# Mutations in a minibinder against an archaeal DUF559 protein

The binder covers a largely helical surface of the DUF559 domain-containing protein from an Altiarchaeales archaeon, where aliphatic side chains lie beside acidic and other polar groups. All structures and outcomes here are model predictions, and experiments might show otherwise.

Target sequence: MISQLAKSVRESLKKALPNTLIKEEEYISYKGQRLFFDFYLPTLHLYVEVQGVQHTEFVEHFHKDASAYRAQKKRDALKKEWCDLNDETLLCIHHNEIPISTADLLLKIEEAQNNG

Starting binder, 94 residues: QTRAEQNAPRLVRLVRQFLPKVKSKTIRAKTQAVLNAAERLDAATISDDQRDAGVIELAAAAVILNGQNRDHQIARKRRRLATGASDDDDDDDD

The two are predicted to dock like this:
């Protein structure tokens, strides 16, 4: 159900913000698509997406994956667009940042909240 | 060159900037306690572990305050759209 990378981020979120509600596997409907987010923290107005190795595997599957890669980039753009329109913050955490420390996670959240 | 040492001054400034905008007396009091503790982060005698823990608490406070500020901005925006409010409304006044 939840990836190993997402489990690691979940534990960091719980440690960083132990009294903050974390909703898991949240989705919204936008422009005819269901857009999935790994976490939503309502009181922070924050969606968190954990981006696995697939976001960086384009080179290995160049011929067929170029179209799939572009479709993924379009969905990523729709997620950001929806968040901007709804006054929600989107934080993406890439696989190469995981495991992420409590301090680094909080600083990334603060930066994302301020577009910083 | 810990992340604590690099980020504490910026986080203190951010939290002080938002503190006057917070309406909740409970959140305001908790945040003020974190700011008072942050003054001890500059003390030369604290360990790196104590400094890192203090930065974590300060960053958590900032993140929570940003969320509350976002709530207030969304509510204010909805009031303006619903009433067609003029520029002279005190929508910053809470």

Binder helix 3 runs from target Thr102 and Ala103, across Leu44, Leu106 and Ile109, to His45 and Asp87. Binder helix 1 meets target Asp104, Leu107 and Glu110. Each variant is made from, and compared with, the current lead, initially the starting binder.

## 1. V63I/G67D

Binder Val63 rests against target Leu17, Leu44, Ile109 and Glu110, with a backbone hydrogen bond to Gln113, while Gly67 grazes the surface around target Leu44. The predictions suggest that V63I/G67D leaves affinity lower.

Ile63 trades target Leu17 for Leu106 and loses the hydrogen bond, Asp67 meets target Leu44, and binder Arg70 and Ile74 stop packing against target His45. Crowding or a carboxylate beside leucine may be responsible.

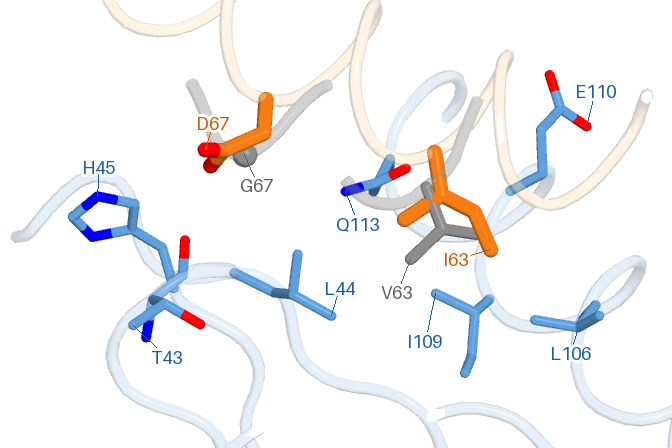
V63I/G67D near target Leu44, Ile109 and Gln113, with old side chains gray, new ones orange and target residues blue. Dashes in these pictures mark polar contacts in a single prediction; some don't hold up in repeat predictions, and the text doesn't count them.

## 2. A62N/G67T

Binder Ala62 only brushes target Glu110 and Gln113, and Gly67 is similarly marginal. If A62N/G67T were made, predicted binding would probably be compromised.

Asn62 hydrogen-bonds to target Glu110, and Thr67 contacts target Leu44 and bonds to Gln113. These bonds may not repay the cost of burying larger polar groups.

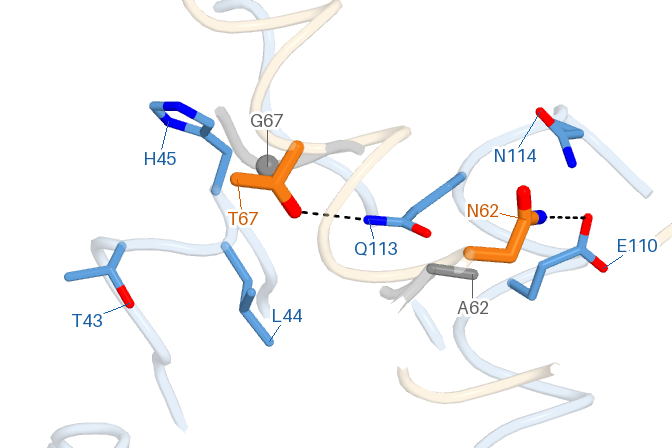
A62N/G67T beside target Leu44, Glu110 and Gln113.

## 3. R10E/A60E

Binder Arg10 forms a salt bridge with target Glu110, and Ala60 lies against target Leu106. Should R10E/A60E be adopted, the target is predicted to be held about equally tightly.

Glu10 has no lasting partner, while Glu60 keeps the Leu106 contact, perhaps through its methylene groups. The salt bridge appears dispensable, and the lead is unchanged.

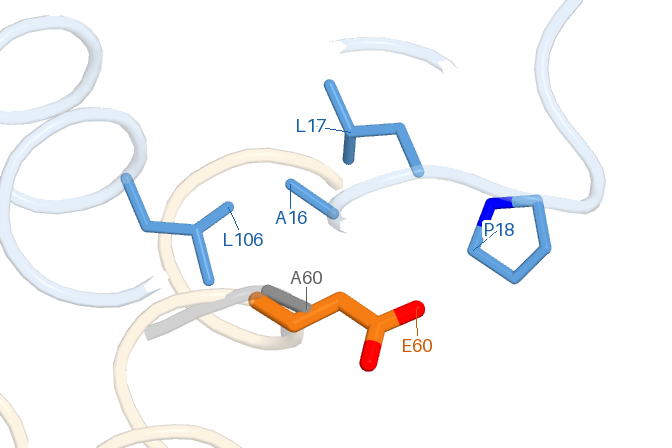
A60E with target Ala16, Leu17, Pro18 and Leu106.

## 4. R10E/N66D

Binder Arg10 pairs with target Glu110, and Asn66 packs against and hydrogen-bonds to target Gln113. Given R10E/N66D, the variant is expected to fall short of the current lead in binding.

Both polar interactions disappear, and Asp66 sits near the like-charged target Glu110. Since variant 3 tolerates R10E, Asp66 is the likelier cause, although it is not tested alone.

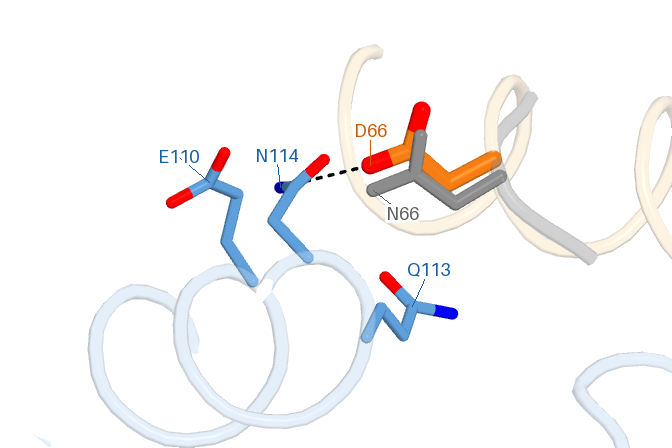
N66D near target Glu110, Gln113 and Asn114.

## 5. K30S/A60L

Binder Lys30, in helix 2, has no persistent target contact, whereas Ala60 touches target Leu106. In the model, K30S/A60L likely makes a tighter binder, and both mutations are carried forward.

Ser30 remains unengaged, and Leu60 lies against Leu106. Fuller hydrophobic packing is plausible, but an indirect contribution from Ser30 cannot be excluded.

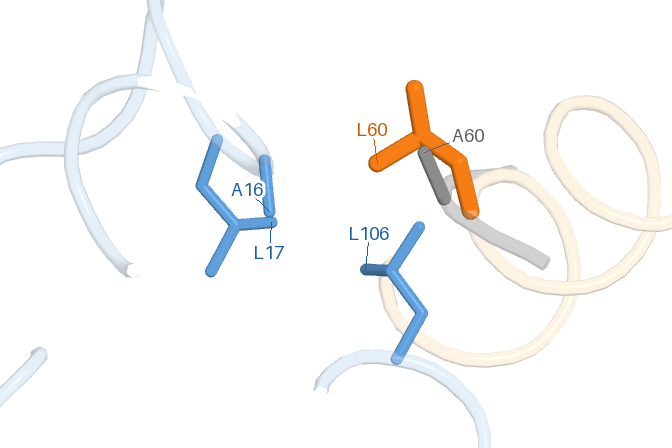
A60L beside target Ala16, Leu17 and Leu106.

## 6. L60T

The newly installed Leu60 contacts target Leu106. It would seem that L60T leaves computed affinity about where it was, and the lead keeps leucine.

Thr60 only skims target Ala16 and Leu106, and binder Arg3 loses its salt bridge to target Asp104. This tolerance argues against crediting the preceding gain simply to leucine's bulk.

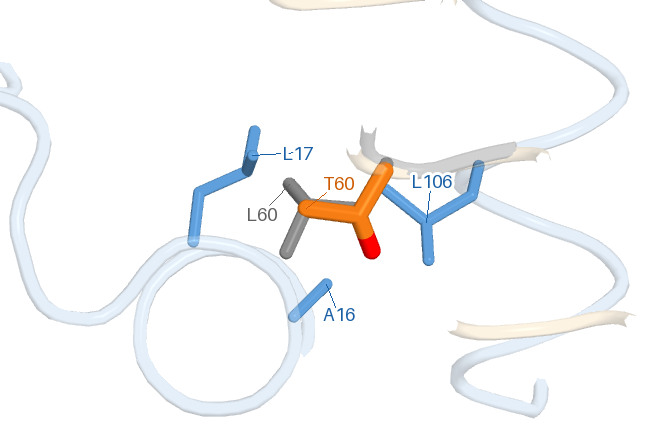
L60T beside target Ala16, Leu17 and Leu106.

## 7. D71N

Binder Asp71, in helix 3, hydrogen-bonds to target His45. If D71N were made, modelled binding would probably be unaffected, so Asp71 stays.

Asn71 preserves that bond and adds one to the backbone of target Thr43. Hydrogen bonding here apparently does not require a negative charge.

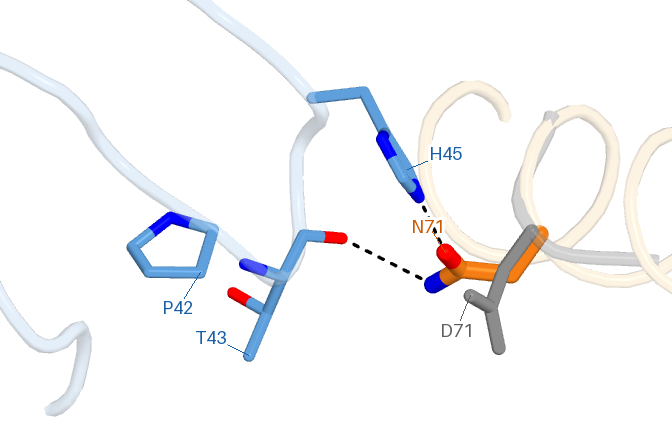
D71N with target Pro42, Thr43 and His45.

## 8. R70I

Binder Arg70 lies across target His45 and Asp87, hydrogen-bonding to Thr89 and the backbones of Asp87 and Gln113. Should R70I be adopted, the target is expected to be held about as tightly, and the lead retains arginine.

Ile70 keeps only the packing against His45. The lost bonds may contribute little net energy because they compete with water.

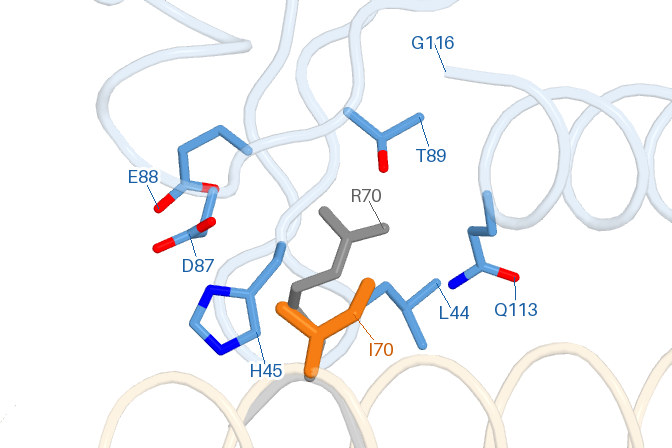
R70I among target His45, Asp87, Thr89 and Gln113.

## 9. L14I

Binder Leu14, in helix 1, makes glancing contact with target Glu110 and Asn114. Given L14I, the variant is expected to surpass the current lead in binding, and it takes its place.

Ile14 packs against Glu110, suggesting that its different branching fits this edge of the interface better.

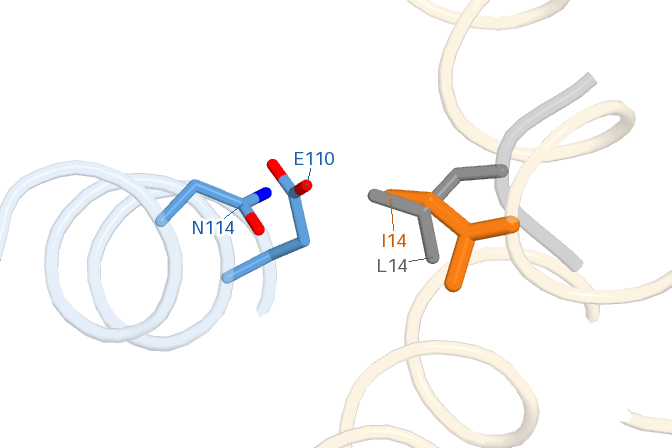
L14I near target Glu110 and Asn114.

## 10. R70N/K77Y

Binder Arg70 makes its hydrogen bonds around target Asp87, with which Lys77 forms a salt bridge. R70N/K77Y is predicted to make a far looser binder.

The variant cannot be placed reliably on the target, so its contacts are unknown. Because R70I is tolerated, the cause may be Asn70, Tyr77 or the removal of both positive charges near Asp87.

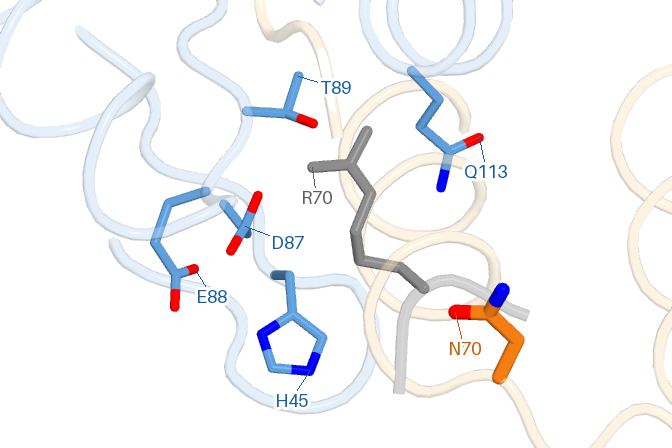
R70N, laid onto the earlier design's pose, near target His45, Asp87 and Thr89.

## 11. I64N

Binder Ile64 lightly touches target Leu17, Thr20 and Leu44. It would seem that I64N lowers predicted affinity.

Asn64 grazes only Leu44. Contacts shift elsewhere: binder Ala4 and Ala59 gain target Leu107, while Ile14 leaves target Glu110 and Arg70 loses its bond to target Thr89. An amide at this nonpolar margin may disturb how the helices sit.

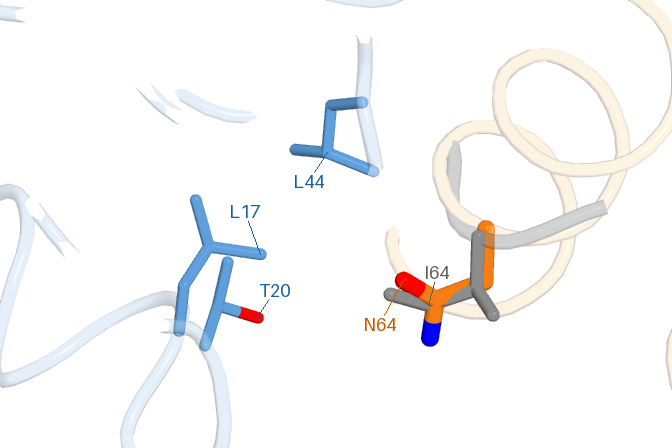
I64N with target Leu17, Thr20 and Leu44.

## 12. A59M

Binder Ala59 sits against target Leu106. If A59M were made, computed binding would probably suffer.

Met59 also reaches target Leu107 and Glu110, but binder Arg3, Asn7 and Ile14 lose contacts. The longer side chain may displace helix 1.

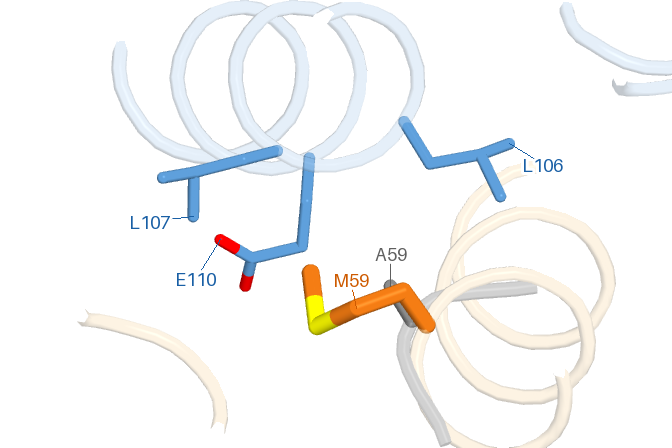
A59M beside target Leu106, Leu107 and Glu110.

## 13. R3K/V63A

Binder Arg3 pairs with target Asp104 and touches Leu107, while Val63 nestles among target Leu44, Leu106, Ile109 and Glu110. Should R3K/V63A be adopted, the target is predicted to be held far more weakly.

No trustworthy binding geometry emerges. As R3K preserves charge, an underfilled hydrophobic centre is the more plausible explanation, though the mutations are not separated.

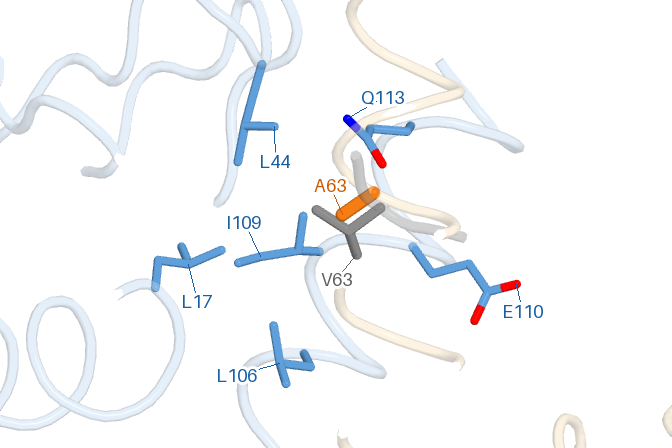
V63A among target Leu44, Leu106, Ile109 and Glu110.

## 14. L11A/R70I

Binder Leu11 contacts target Glu110, and Arg70 engages the target's His45 and Asp87 region. Given L11A/R70I, expected binding falls far short of the current lead.

The modelled placement is too uncertain to assign contacts. R70I alone is neutral in an earlier lead, which implicates L11A or the combination, possibly through weaker packing between binder helices.

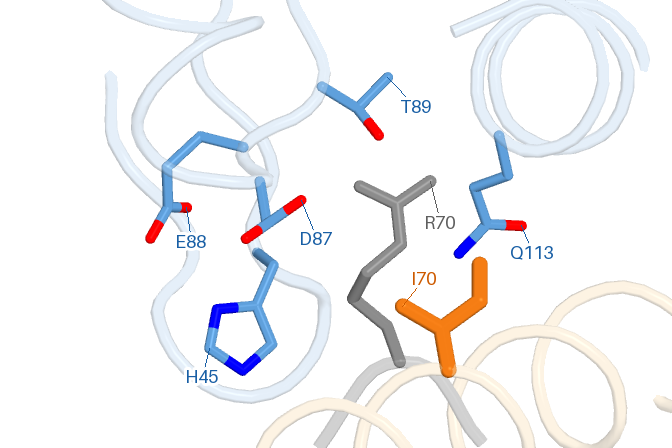
R70I, superposed on the earlier design's pose, near target His45, Asp87 and Thr89.

## 15. R10N/N66V

Binder Arg10 bridges to target Glu110, and Asn66 hydrogen-bonds to target Gln113. By prediction, R10N/N66V likely makes a much looser binder.

Asn10 is unengaged, Val66 touches Gln113 without bonding, and binder Ile56 loses target Thr102. Together with variant 4, this suggests that the Asn66 amide matters, although both variants also replace Arg10.

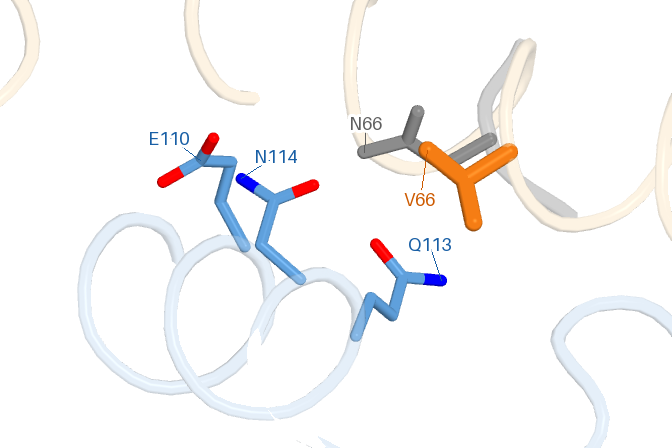
N66V near target Glu110, Gln113 and Asn114.

## 16. K21M/A62S

Binder Lys21, in helix 1, has no stable target partner, and Ala62 brushes target Glu110 and Gln113. It would seem that K21M/A62S raises predicted affinity, and both mutations enter the lead.

Ser62 packs against Glu110 and Met21 remains unengaged, while binder Arg3 and Asn7 lose their target contacts. Serine may suit this polar edge by being smaller than the asparagine of variant 2, but Met21 could also act indirectly.

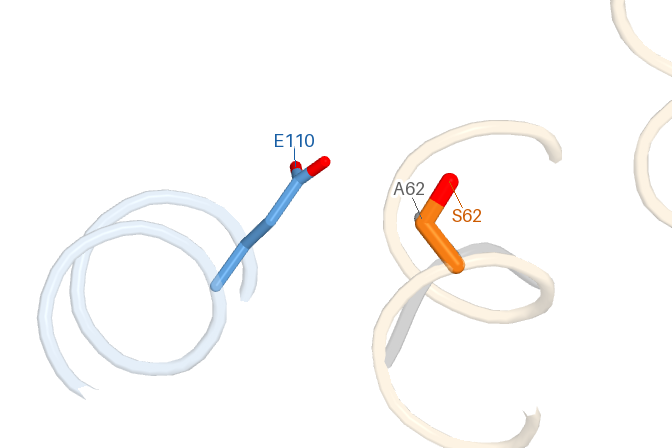
A62S beside target Glu110.

## 17. I14L/D91E

In the current lead, neither Ile14 nor the loop residue Asp91 consistently touches the target. If I14L/D91E were made, predicted binding would probably be unchanged, so neither mutation is kept.

Leu14 and Glu91 are likewise unengaged. Isoleucine's earlier advantage may depend on a contact that is now absent.

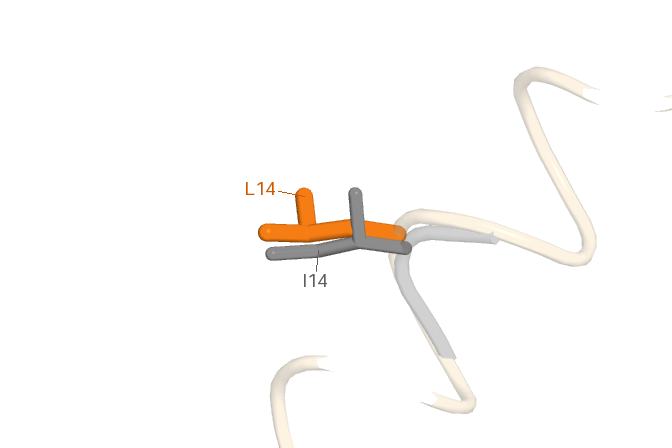
I14L, with no target residue close enough to be drawn.

## 18. I74F

Binder Ile74 rests on target His45 and Asp87. Should I74F be adopted, the target is expected to be held more weakly.

Phe74 makes no sustained contact, and binder Lys77 loses its salt bridge to target Asp87, although Arg70 gains packing there. The aromatic ring probably fits this site poorly.

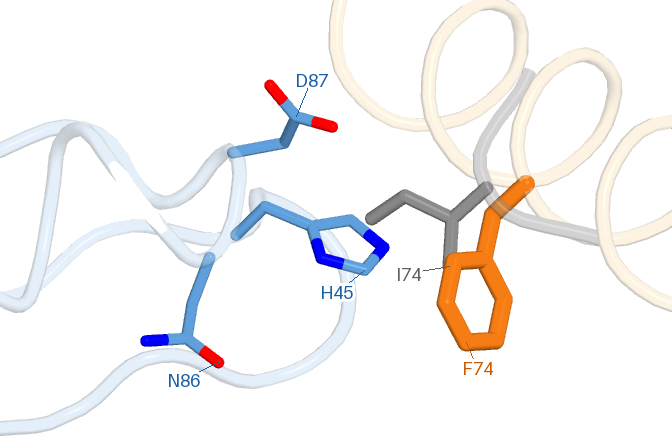
I74F with target His45, Asn86 and Asp87.

## Final design and interface preferences

The best design is variant 16, which carries L14I/K21M/K30S/A60L/A62S. It is predicted to bind far better than the starting binder, with a confidently modelled interface.

Final sequence: QTRAEQNAPRLVRIVRQFLPMVKSKTIRASTQAVLNAAERLDAATISDDQRDAGVIELALASVILNGQNRDHQIARKRRRLATGASDDDDDDDD

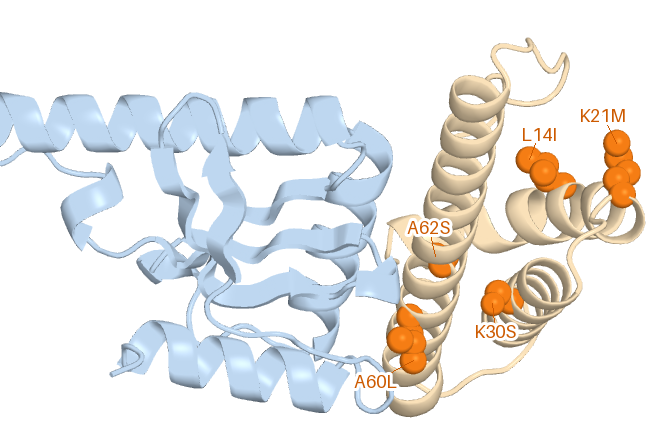
The final complex, with the target pale blue, the binder pale orange and side chains that differ from the start as orange spheres.

The predictions favor an interface carried by binder helix 3. Its nonpolar stretch places Ile56 on target Thr102 and Ala103, a small Ala59 and the more permissive position 60 on target Leu106, and Val63 against target Leu44 and Ile109, with hydrophobic Ile64 alongside. At the polar edge, compact Ser62 meets target Glu110 and the Asn66 amide bonds to target Gln113. Around target His45 and Asp87, the favored arrangement has a hydrogen-bonding side chain at binder position 71, aliphatic Ile74 and positive Lys77, with arginine or isoleucine at 70.

The predictions disfavor methionine at binder position 59, asparagine at 64 and phenylalanine at 74. Paired mutations argue, less directly, against resizing Val63, enlarging Gly67, shortening Leu11, making position 66 acidic or nonpolar, and removing both positive charges near target Asp87.